Reshaping a minibinder for ribosomal protein bL21

The target is bL21 from Actinomycetota, a protein of the large ribosomal subunit. The site spans several strands and nearby loops, mixing hydrophobic side chains with charged and polar ones.

Target sequence: MYAIVKTGGKQYRVEQGQELLVEKLDVEAGASVALEPVLVKGDAVAIGADALKSAKVGATVVEHIKGPKIRIFKFKPKRGYKRTTGHRQPLTRIRIDSISA

Starting binder, 94 residues: ETAIERAIKLLRKLVKEAKKIIGEGGGEEDEQEFKKKDKKSEETEEEKRADAKIIIKQMEKLLNIADKTSDEKERVRILKEIMWILTAFYEILQ

In silico complex, binder last:
């Protein structure tokens, strides 16, 4: 059984017990969240509002991290522009606790 | 023609292309080819094809609702939902 869920403008295929990194969630570590399903695959795919009204994808926030440091290049070669090269993407690690349809 | 109307036309075309990928839009019949394939592998492909058909039916249903709905905010919501579902369609085929 798996689900496809959407969060943070992105889509993820998930299975129970899986850990994954997603776009930052505004939820404290240790707290539970429900992820919005696009579909749930058991014996067959369940999709659409009627089929998914009973569907639940539960996860626990494990931690909030910052992704790899990425370089942001500036066109103008002035000393002040160096300060903008240290951007790191905020991410949240979650664990999938349950998938039910 | 509005941007919403153009988006509906584009999504209908994309759904039609998705149907061709799984062989529903071509009018071709299933044929029996030489059966030397691994049974487990063949069942997996049959499951993916069946699942893909269910997903396509949902997208076609939503397109029809979007055509009949006069509320533009609801039309945009439906078109966004179709885009999520189309992405899932390609995800399950991989």
């Amino acid at each position: 059984m798996y689900a496809i869920v959407k969060t943070g403008g992105k889509q993820y295929r998930v299975e129970q017990g899986q850990e994954l990194l997603v776009e930052k969630l505004d939820v404290e570590a240790g707290a539970s969240v429900a992820l919005e399903p696009v579909l749930v695959k058991g014996d067959a795919v369940a999709i659409g509002a009627d089929a998914l009204k009973s569907a639940k994808v539960g996860a626990t926030v494990v931690e909030h991290i910052k992704g790899p440091k990425i370089r942001i290049f500036k066109f103008k070669p002035k000393r002040g522009y160096k300060r903008t090269t240290g951007h790191r993407q905020p991410l949240t690690r979650i664990r999938i606790d349950s998938i039910s349809a | 023609e509005t941007a919403i109307e153009r988006a509906i036309k584009l999504l209908r075309k994309l759904v039609k292309e998705a149907k061709k990928i799984i062989g529903e839009g071509g009018g071709e019949e299933d044929e029996q080819e030489f059966k030397k394939k691994d049974k487990k592998s063949e069942e997996t492909e049959e499951e993916k094809r069946a699942d893909a058909k269910i997903i396509i039916k949902q997208m076609e249903k939503l397109l029809n609702i979007a055509d009949k709905t006069s509320d533009e905010k609801e039309r945009v919501r439906i078109l966004k939902e179709i885009m999520w579902i189309l992405t899932a369609f390609y995800e399950i085929l991989q």

The target's strands supply Y2, I4, K6, Q11, R13, V38, L39 and K41, and its loops supply E36, D43, A44, V45, I47, G48 and A49. Every structure and every change in binding here is computed, not measured.

Each design makes replacements in the template, the best binder so far. Binder positions 40 to 58 lie in helix 2, and 81 to 92 in helix 3.

Design 1 is I54L+Q58I+I92H. Binder Q58 rests against target I47, while I54 grazes target A44, V45 and I47, and I92 grazes target Y2, I4 and L39. Would these replacements be worth keeping?

Result: No, predicted binding declines sharply. The variant has no reliable modelled placement, so the contacts cannot show which replacement is responsible.

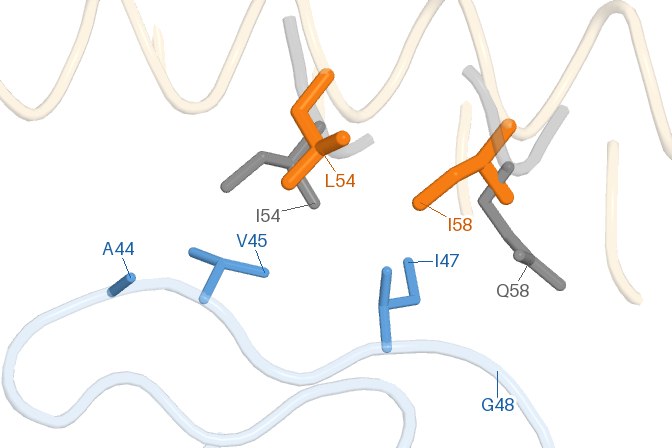
Q58I+I54L overlaid on the template's pose near target A44, V45, I47 and G48, with old side chains gray, new ones orange and target residues blue. In every panel, a dashed line is a polar contact in that particular model; the text counts only contacts that most of the models share.

Design 2 is E5D+Q58K+E91I. Binder E5, in helix 1, makes no lasting contact, Q58 meets target I47, and E91 lies against target I4. Does this variant gain or lose affinity?

Result: It gains predicted affinity and becomes the template. Binder I91 contacts target I4 and Q11, and K58 keeps target I47 while adding a salt bridge to target D50. Elsewhere, binder E81 gains a hydrogen bond to the target backbone and D51 loses one. Isoleucine plausibly suits hydrophobic I4 better than glutamate does, though its effect is not isolated.

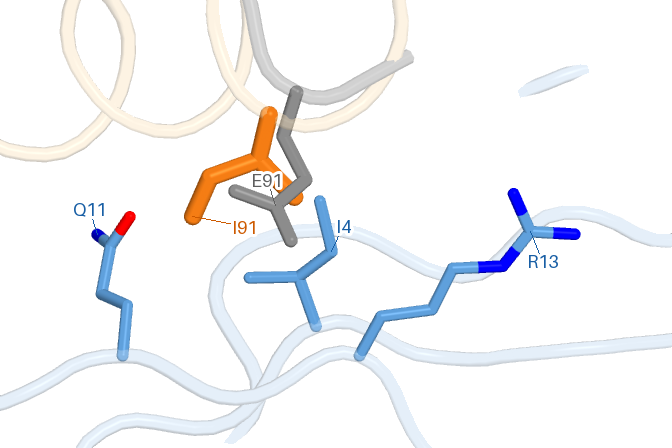
E91I beside target I4, Q11 and R13.

Design 3 is K58Y+W84L. Binder K58 contacts target I47 and D50, and W84 covers target K6, G9, Q11 and V38. Gain, loss or no change?

Result: No appreciable change is predicted, and the template stays. Binder Y58 lies against target I47 and G48 without the salt bridge, while L84 keeps target K6 and a backbone hydrogen bond to target Q11. Neither that salt bridge nor tryptophan's bulk seems essential.

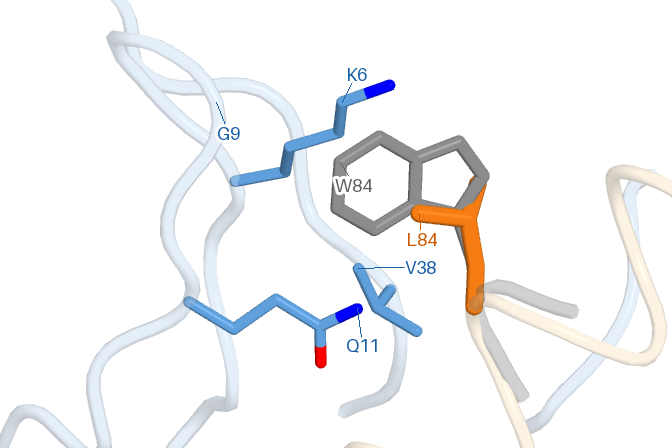
W84L beside target K6, G9, Q11 and V38.

Design 4 is W84D+I92F. Binder W84 covers the patch around target K6, and I92 leans on target Y2. Is this variant going to bind worse?

Result: No, it is predicted to bind better, and it becomes the template. Binder D84 forms a salt bridge with target K6, despite the like charge of target E36 nearby. Binder F92 only brushes the target, but D51 regains its hydrogen bond, and I55 and A88 pick up target V45 and V38, respectively. Charge pairing or closer seating may help, though neither replacement can take sole credit.

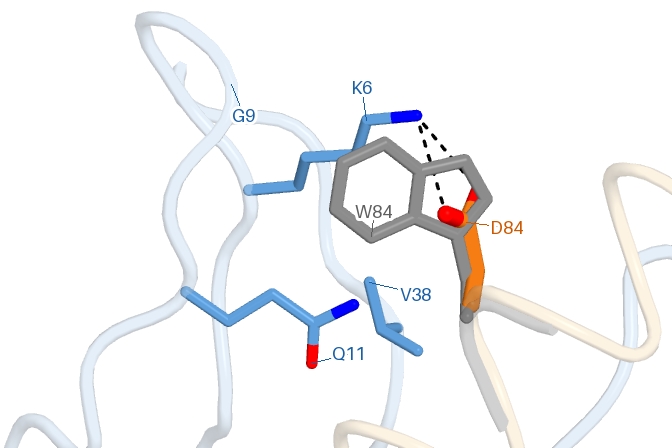
W84D beside target K6, G9, Q11 and V38.

Design 5 is E47L+E81K+D84L. Binder E47 and D84 pair with target K41 and K6, respectively, and E81 hydrogen bonds to the backbone of target A49. Is the change neutral?

Result: No, it is predicted to be detrimental. Binder L47 and K81 make no lasting contact, and L84 touches target K6 without a salt bridge. Giving up these polar links together probably explains the decline.

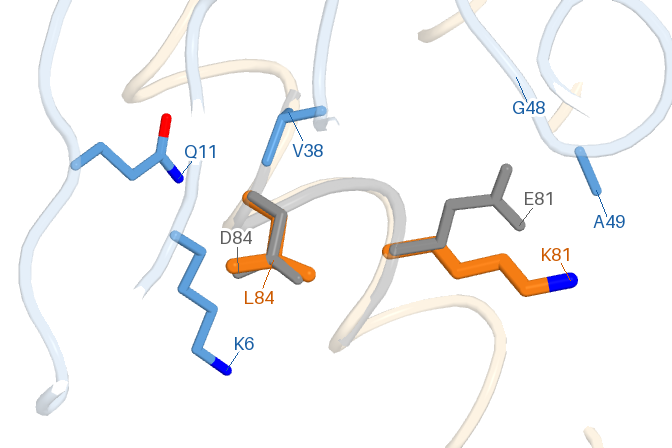
D84L+E81K near target K6, Q11, V38, G48 and A49.

Design 6 is D51L+E81L+I85V. Binder D51 pairs with target K41 and hydrogen bonds to the backbone of target V45. Binder E81 reaches target A49, and I85 sits against target I47. Does this weaken the interaction?

Result: Yes, the modelled interaction weakens greatly. Binder L51 still touches both partners but makes neither polar bond, L81 disengages, and V85 hardly reaches target I47. Position 51 may need aspartate's chemistry, beyond simply filling space.

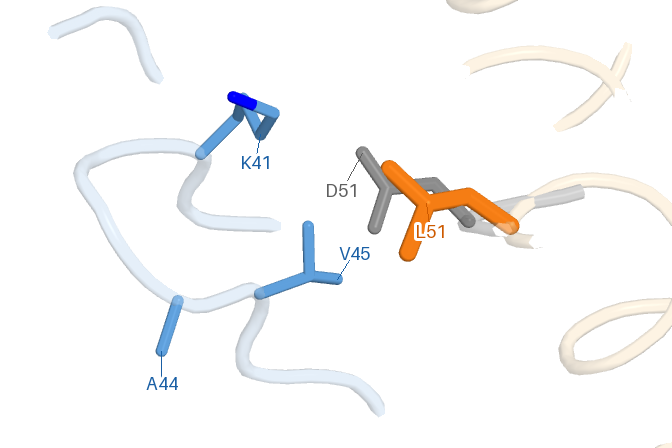
D51L beside target K41, A44 and V45.

Design 7 is I55M+F92H. Binder I55 nestles among target L39, V45 and I47, while F92 skims target Y2, I4, R13 and L39. Would this pair be worth adopting?

Result: No, predicted binding falls steeply. Binder H92 hydrogen bonds to target Y2, but M55 loses target V45, and D51 loses its hydrogen bond there. Flexible methionine may fit this hydrophobic patch less well than branched isoleucine.

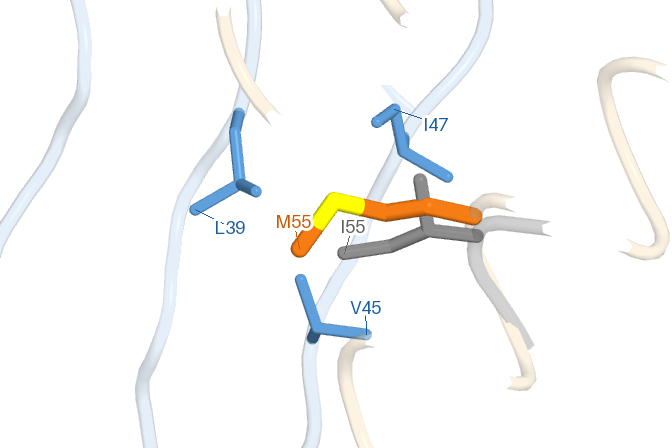
I55M beside target L39, V45 and I47.

Design 8 is I55W+I85V+I91T. Binder I55 and I85 share target I47, and I91 contacts target I4 and Q11. Is affinity gained or lost?

Result: A great deal of predicted affinity is lost. No dependable bound arrangement emerges, so any reason is tentative: tryptophan may crowd its patch while the smaller valine and threonine leave gaps.

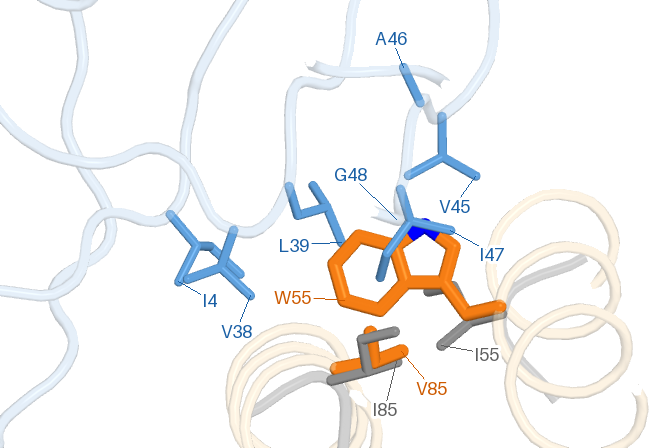
I55W+I85V overlaid on the template's pose near target V38, L39, V45 and I47.

Design 9 is E47Y+I54G+D84W. Binder E47 and D84 hold target K41 and K6, and I54 touches target V45. Gain, loss or no change?

Result: A large predicted loss. Binder W84 covers target K6, G9 and Q11, but Y47 and G54 make no stable contact, and both replaced acids lose their salt bridges. Glycine, which favors flexibility, may also loosen helix 2.

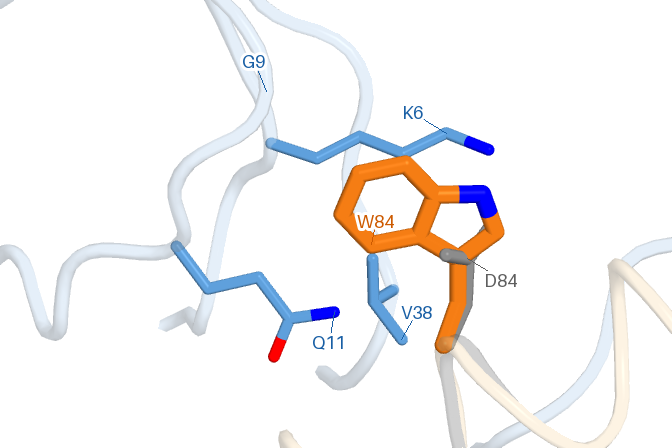
D84W beside target K6, G9, Q11 and V38.

Design 10 is K58N+I85F. Binder K58 and I85 both rest on target I47. Will this variant bind worse?

Result: No, it is expected to bind about equally, and the template stays. Both new residues keep target I47, and F85 extends to target V38 and G48. The broader ring may offset the contacts that binder I54 and E81 lose.

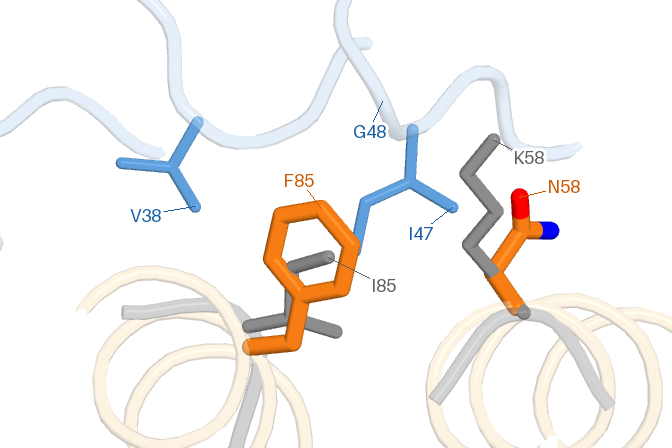
I85F+K58N beside target V38, I47 and G48.

Design 11 is E47Q+D84Y+F92I. Binder E47 and D84 pair with target K41 and K6, and F92 lies loosely near target Y2. Is this neutral for binding?

Result: No, the computed effect is detrimental. Binder Y84 contacts target K6 and V38, and I92 meets target Y2, but Q47 scarcely reaches target K41. The added packing apparently fails to repay the lost charge pairing and reduced contact with target V45.

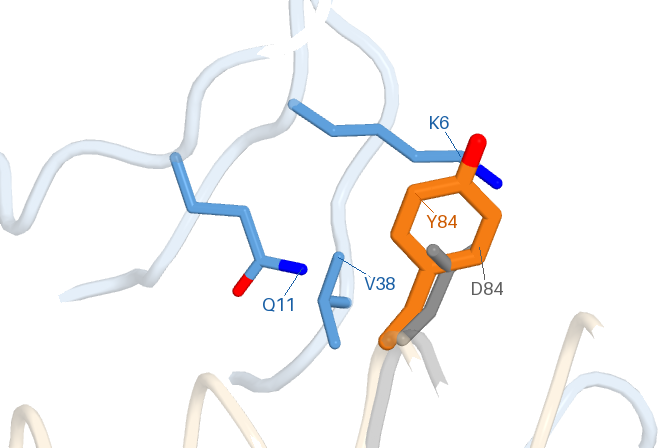
D84Y beside target K6, Q11 and V38.

Design 12 is D84M+T87Y. Binder D84 pairs with target K6, and T87 touches target Q11. Does the pair weaken the interaction?

Result: No, the modelled interaction is essentially unaffected, and the template stays. Binder M84 lies against target K6 and V38, and Y87 against target K10 and Q11. Binder E43 takes over from E47 at target K41, and binder K58 pairs with target D50. These contacts may compensate for the missing salt bridge at position 84.

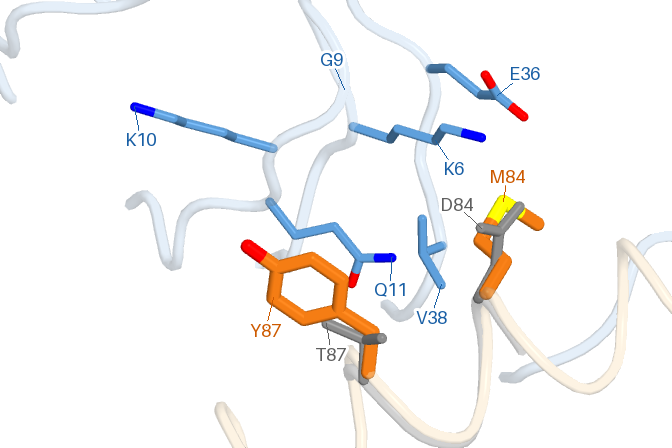
D84M+T87Y near target K6, K10, Q11 and V38.

Design 13 is E81M+F92L. Binder E81 bonds to the backbone of target A49, and F92 grazes target Y2, I4, R13 and L39. Would these be worth keeping?

Result: No, predicted binding declines. Binder M81 loses the hydrogen bond, L92 remains a glancing contact, and D51 and I55 loosen their hold on target V45. Designs 3 and 10 tolerate losing the same E81 bond, so that alone is an unlikely explanation.

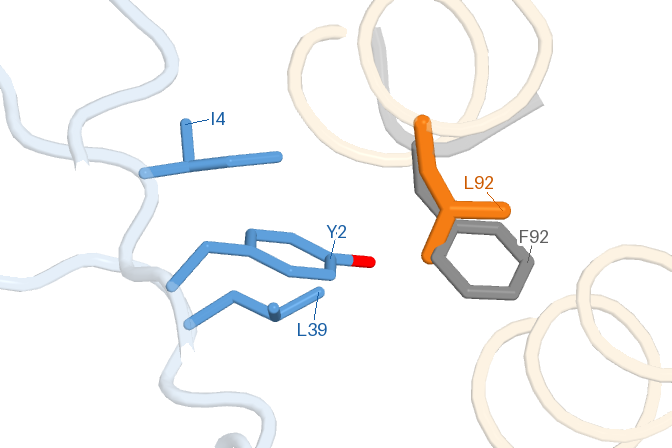
F92L beside target Y2, I4 and L39.

Design 14 is K40R+K57R+K58V. Of these binder lysines, only K58 consistently touches the target, at I47. Does affinity rise or fall?

Result: Neither; predicted affinity is conserved, and the template stays. The arginines make no lasting contact, and binder V58 keeps target I47. That contact seems to be available to quite different side chains.

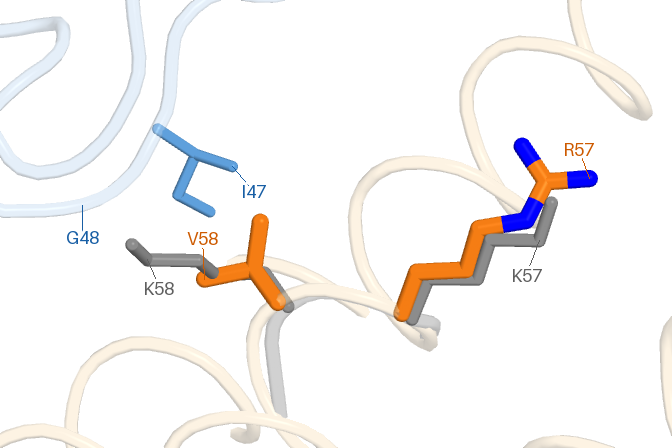
K58V+K57R near target I47 and G48.

Design 15 is E47Q+E81W+I91A. Binder E47 pairs with target K41, E81 bonds to target A49, and I91 covers target I4 and Q11. Gain, loss or no change?

Result: A large loss is predicted. Binder W81 settles against target G48 and A49, but Q47 has no salt bridge and A91 no longer reaches the target. Losing the packing on target I4 is a plausible contributor.

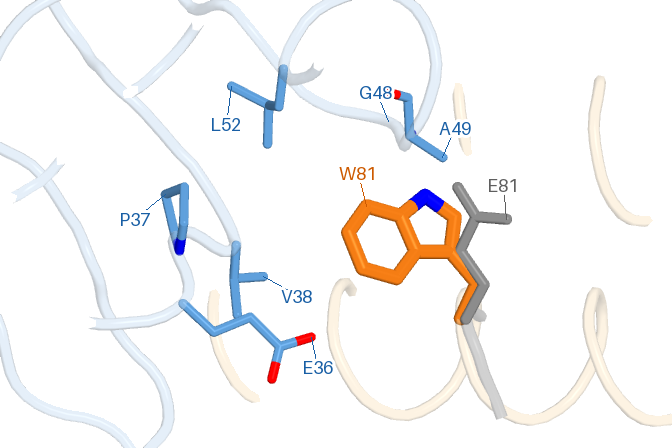
E81W near target E36, V38, G48 and A49.

Design 16 is E47R+D84S+F92W. Binder E47 and D84 complement target K41 and K6, while F92 makes only light contact. Is this variant going to bind worse?

Result: Yes, it is predicted to bind worse. Binder R47, S84 and W92 hydrogen bond to the target's D43 backbone, K6 and Y2, respectively. However, R47 puts a positive charge beside target K41, and repulsion plus the lost salt bridges probably outweighs the new bonds.

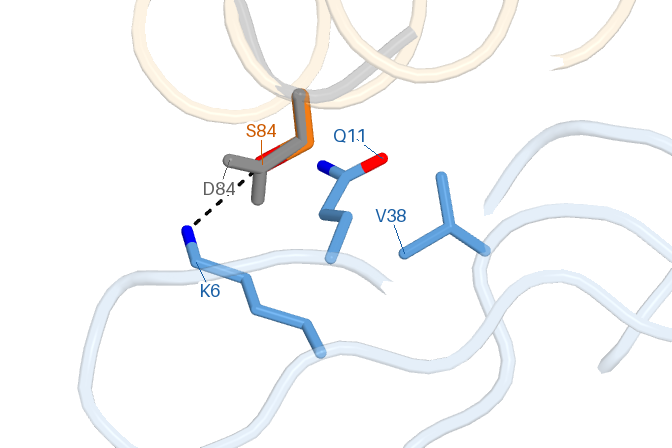
D84S beside target K6, Q11 and V38.

Design 17 is I55A+D84N. Binder I55 spans target L39, V45 and I47, and D84 pairs with target K6. Is the change neutral?

Result: No, it is predicted to be strongly detrimental. Binder N84 trades the salt bridge for a hydrogen bond, and A55 only brushes target I47. Since position 84 can tolerate uncharged residues, the underfilled hydrophobic patch is the likelier cause.

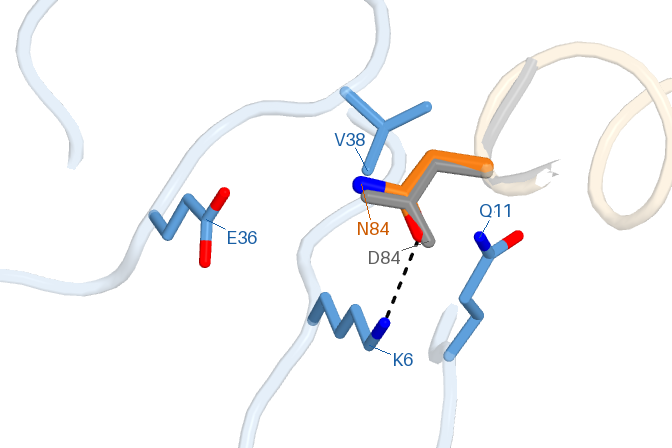
D84N beside target K6, Q11, E36 and V38.

Design 18 is D51E+F92W. Binder D51 links target K41 and the backbone of target V45, and F92 skims the patch around target L39. Does this weaken the interaction?

Result: Yes, the modelled interaction weakens. Binder E51 keeps the salt bridge but loses the hydrogen bond, and W92 gains target L39 as I55 loses it. The longer acid or the larger ring may disturb the fit.

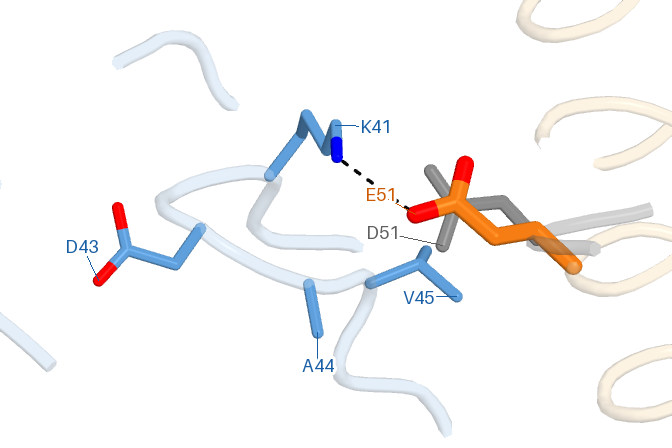
D51E beside target K41, D43, A44 and V45.

Design 19 is D51V+A88T. Binder D51 bonds to target K41 and V45, while A88 tucks against target I4 and V38 and makes a backbone hydrogen bond to target Q11. Would these be worth adopting?

Result: No, predicted binding drops sharply. Binder V51 loses both polar bonds. Binder T88 adds a hydrogen bond to target Q11 but swaps target V38 for L39, and I91 loses target I4. Both the missing acid and the added bulk may contribute.

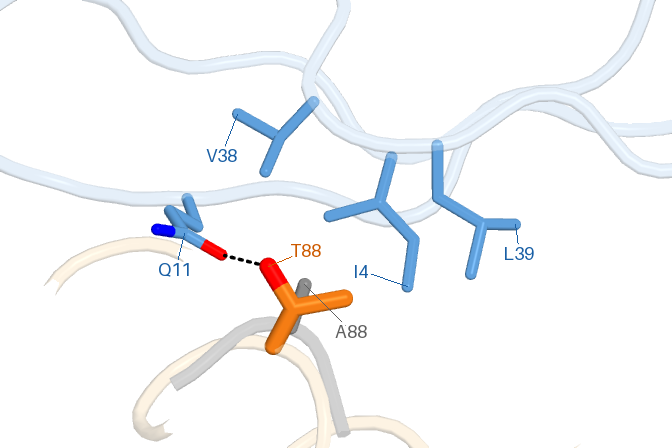
A88T beside target I4, Q11, V38 and L39.

The best design overall is design 4, which carries E5D+Q58K+W84D+E91I+I92F relative to the start. It is predicted to bind better than the starting binder, with a confidently modelled interface.

Final binder: ETAIDRAIKLLRKLVKEAKKIIGEGGGEEDEQEFKKKDKKSEETEEEKRADAKIIIKKMEKLLNIADKTSDEKERVRILKEIMDILTAFYIFLQ

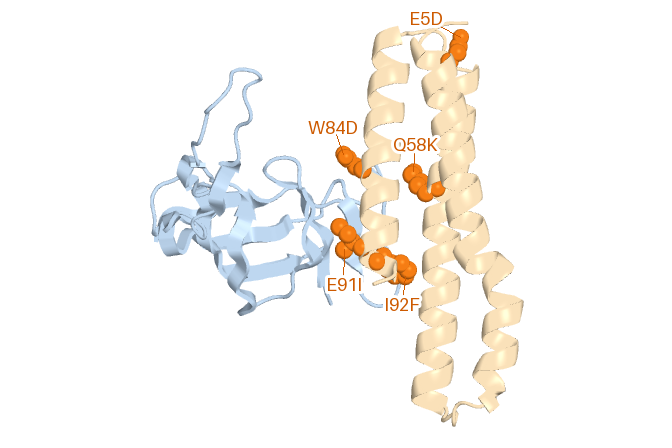
The final complex, with the target pale blue, the binder pale orange and side chains that differ from the start as orange spheres.

The predictions favor a hydrophobic center flanked by acids. On the binder, that center is isoleucine at 55 against target L39, V45 and I47, isoleucine or phenylalanine at 85 against target I47, and a small alanine at 88 with isoleucine at 91 over target I4. Binder D51 and E47 complement target K41, with D51 also bonding to the target backbone.

Aspartate at binder position 84, facing target K6, is favored together with phenylalanine at 92, although the ring's light contacts do not explain its role. Glutamate at 81 appears worth keeping, while 58 accepts varied side chains and 84 can be hydrophobic in some combinations. Because the replacements come in groups, each preference is an inference. The predictions argue against changing binder 51 or 55, shrinking 85 or 91, placing glycine at 54, or facing target K41 with another positive charge.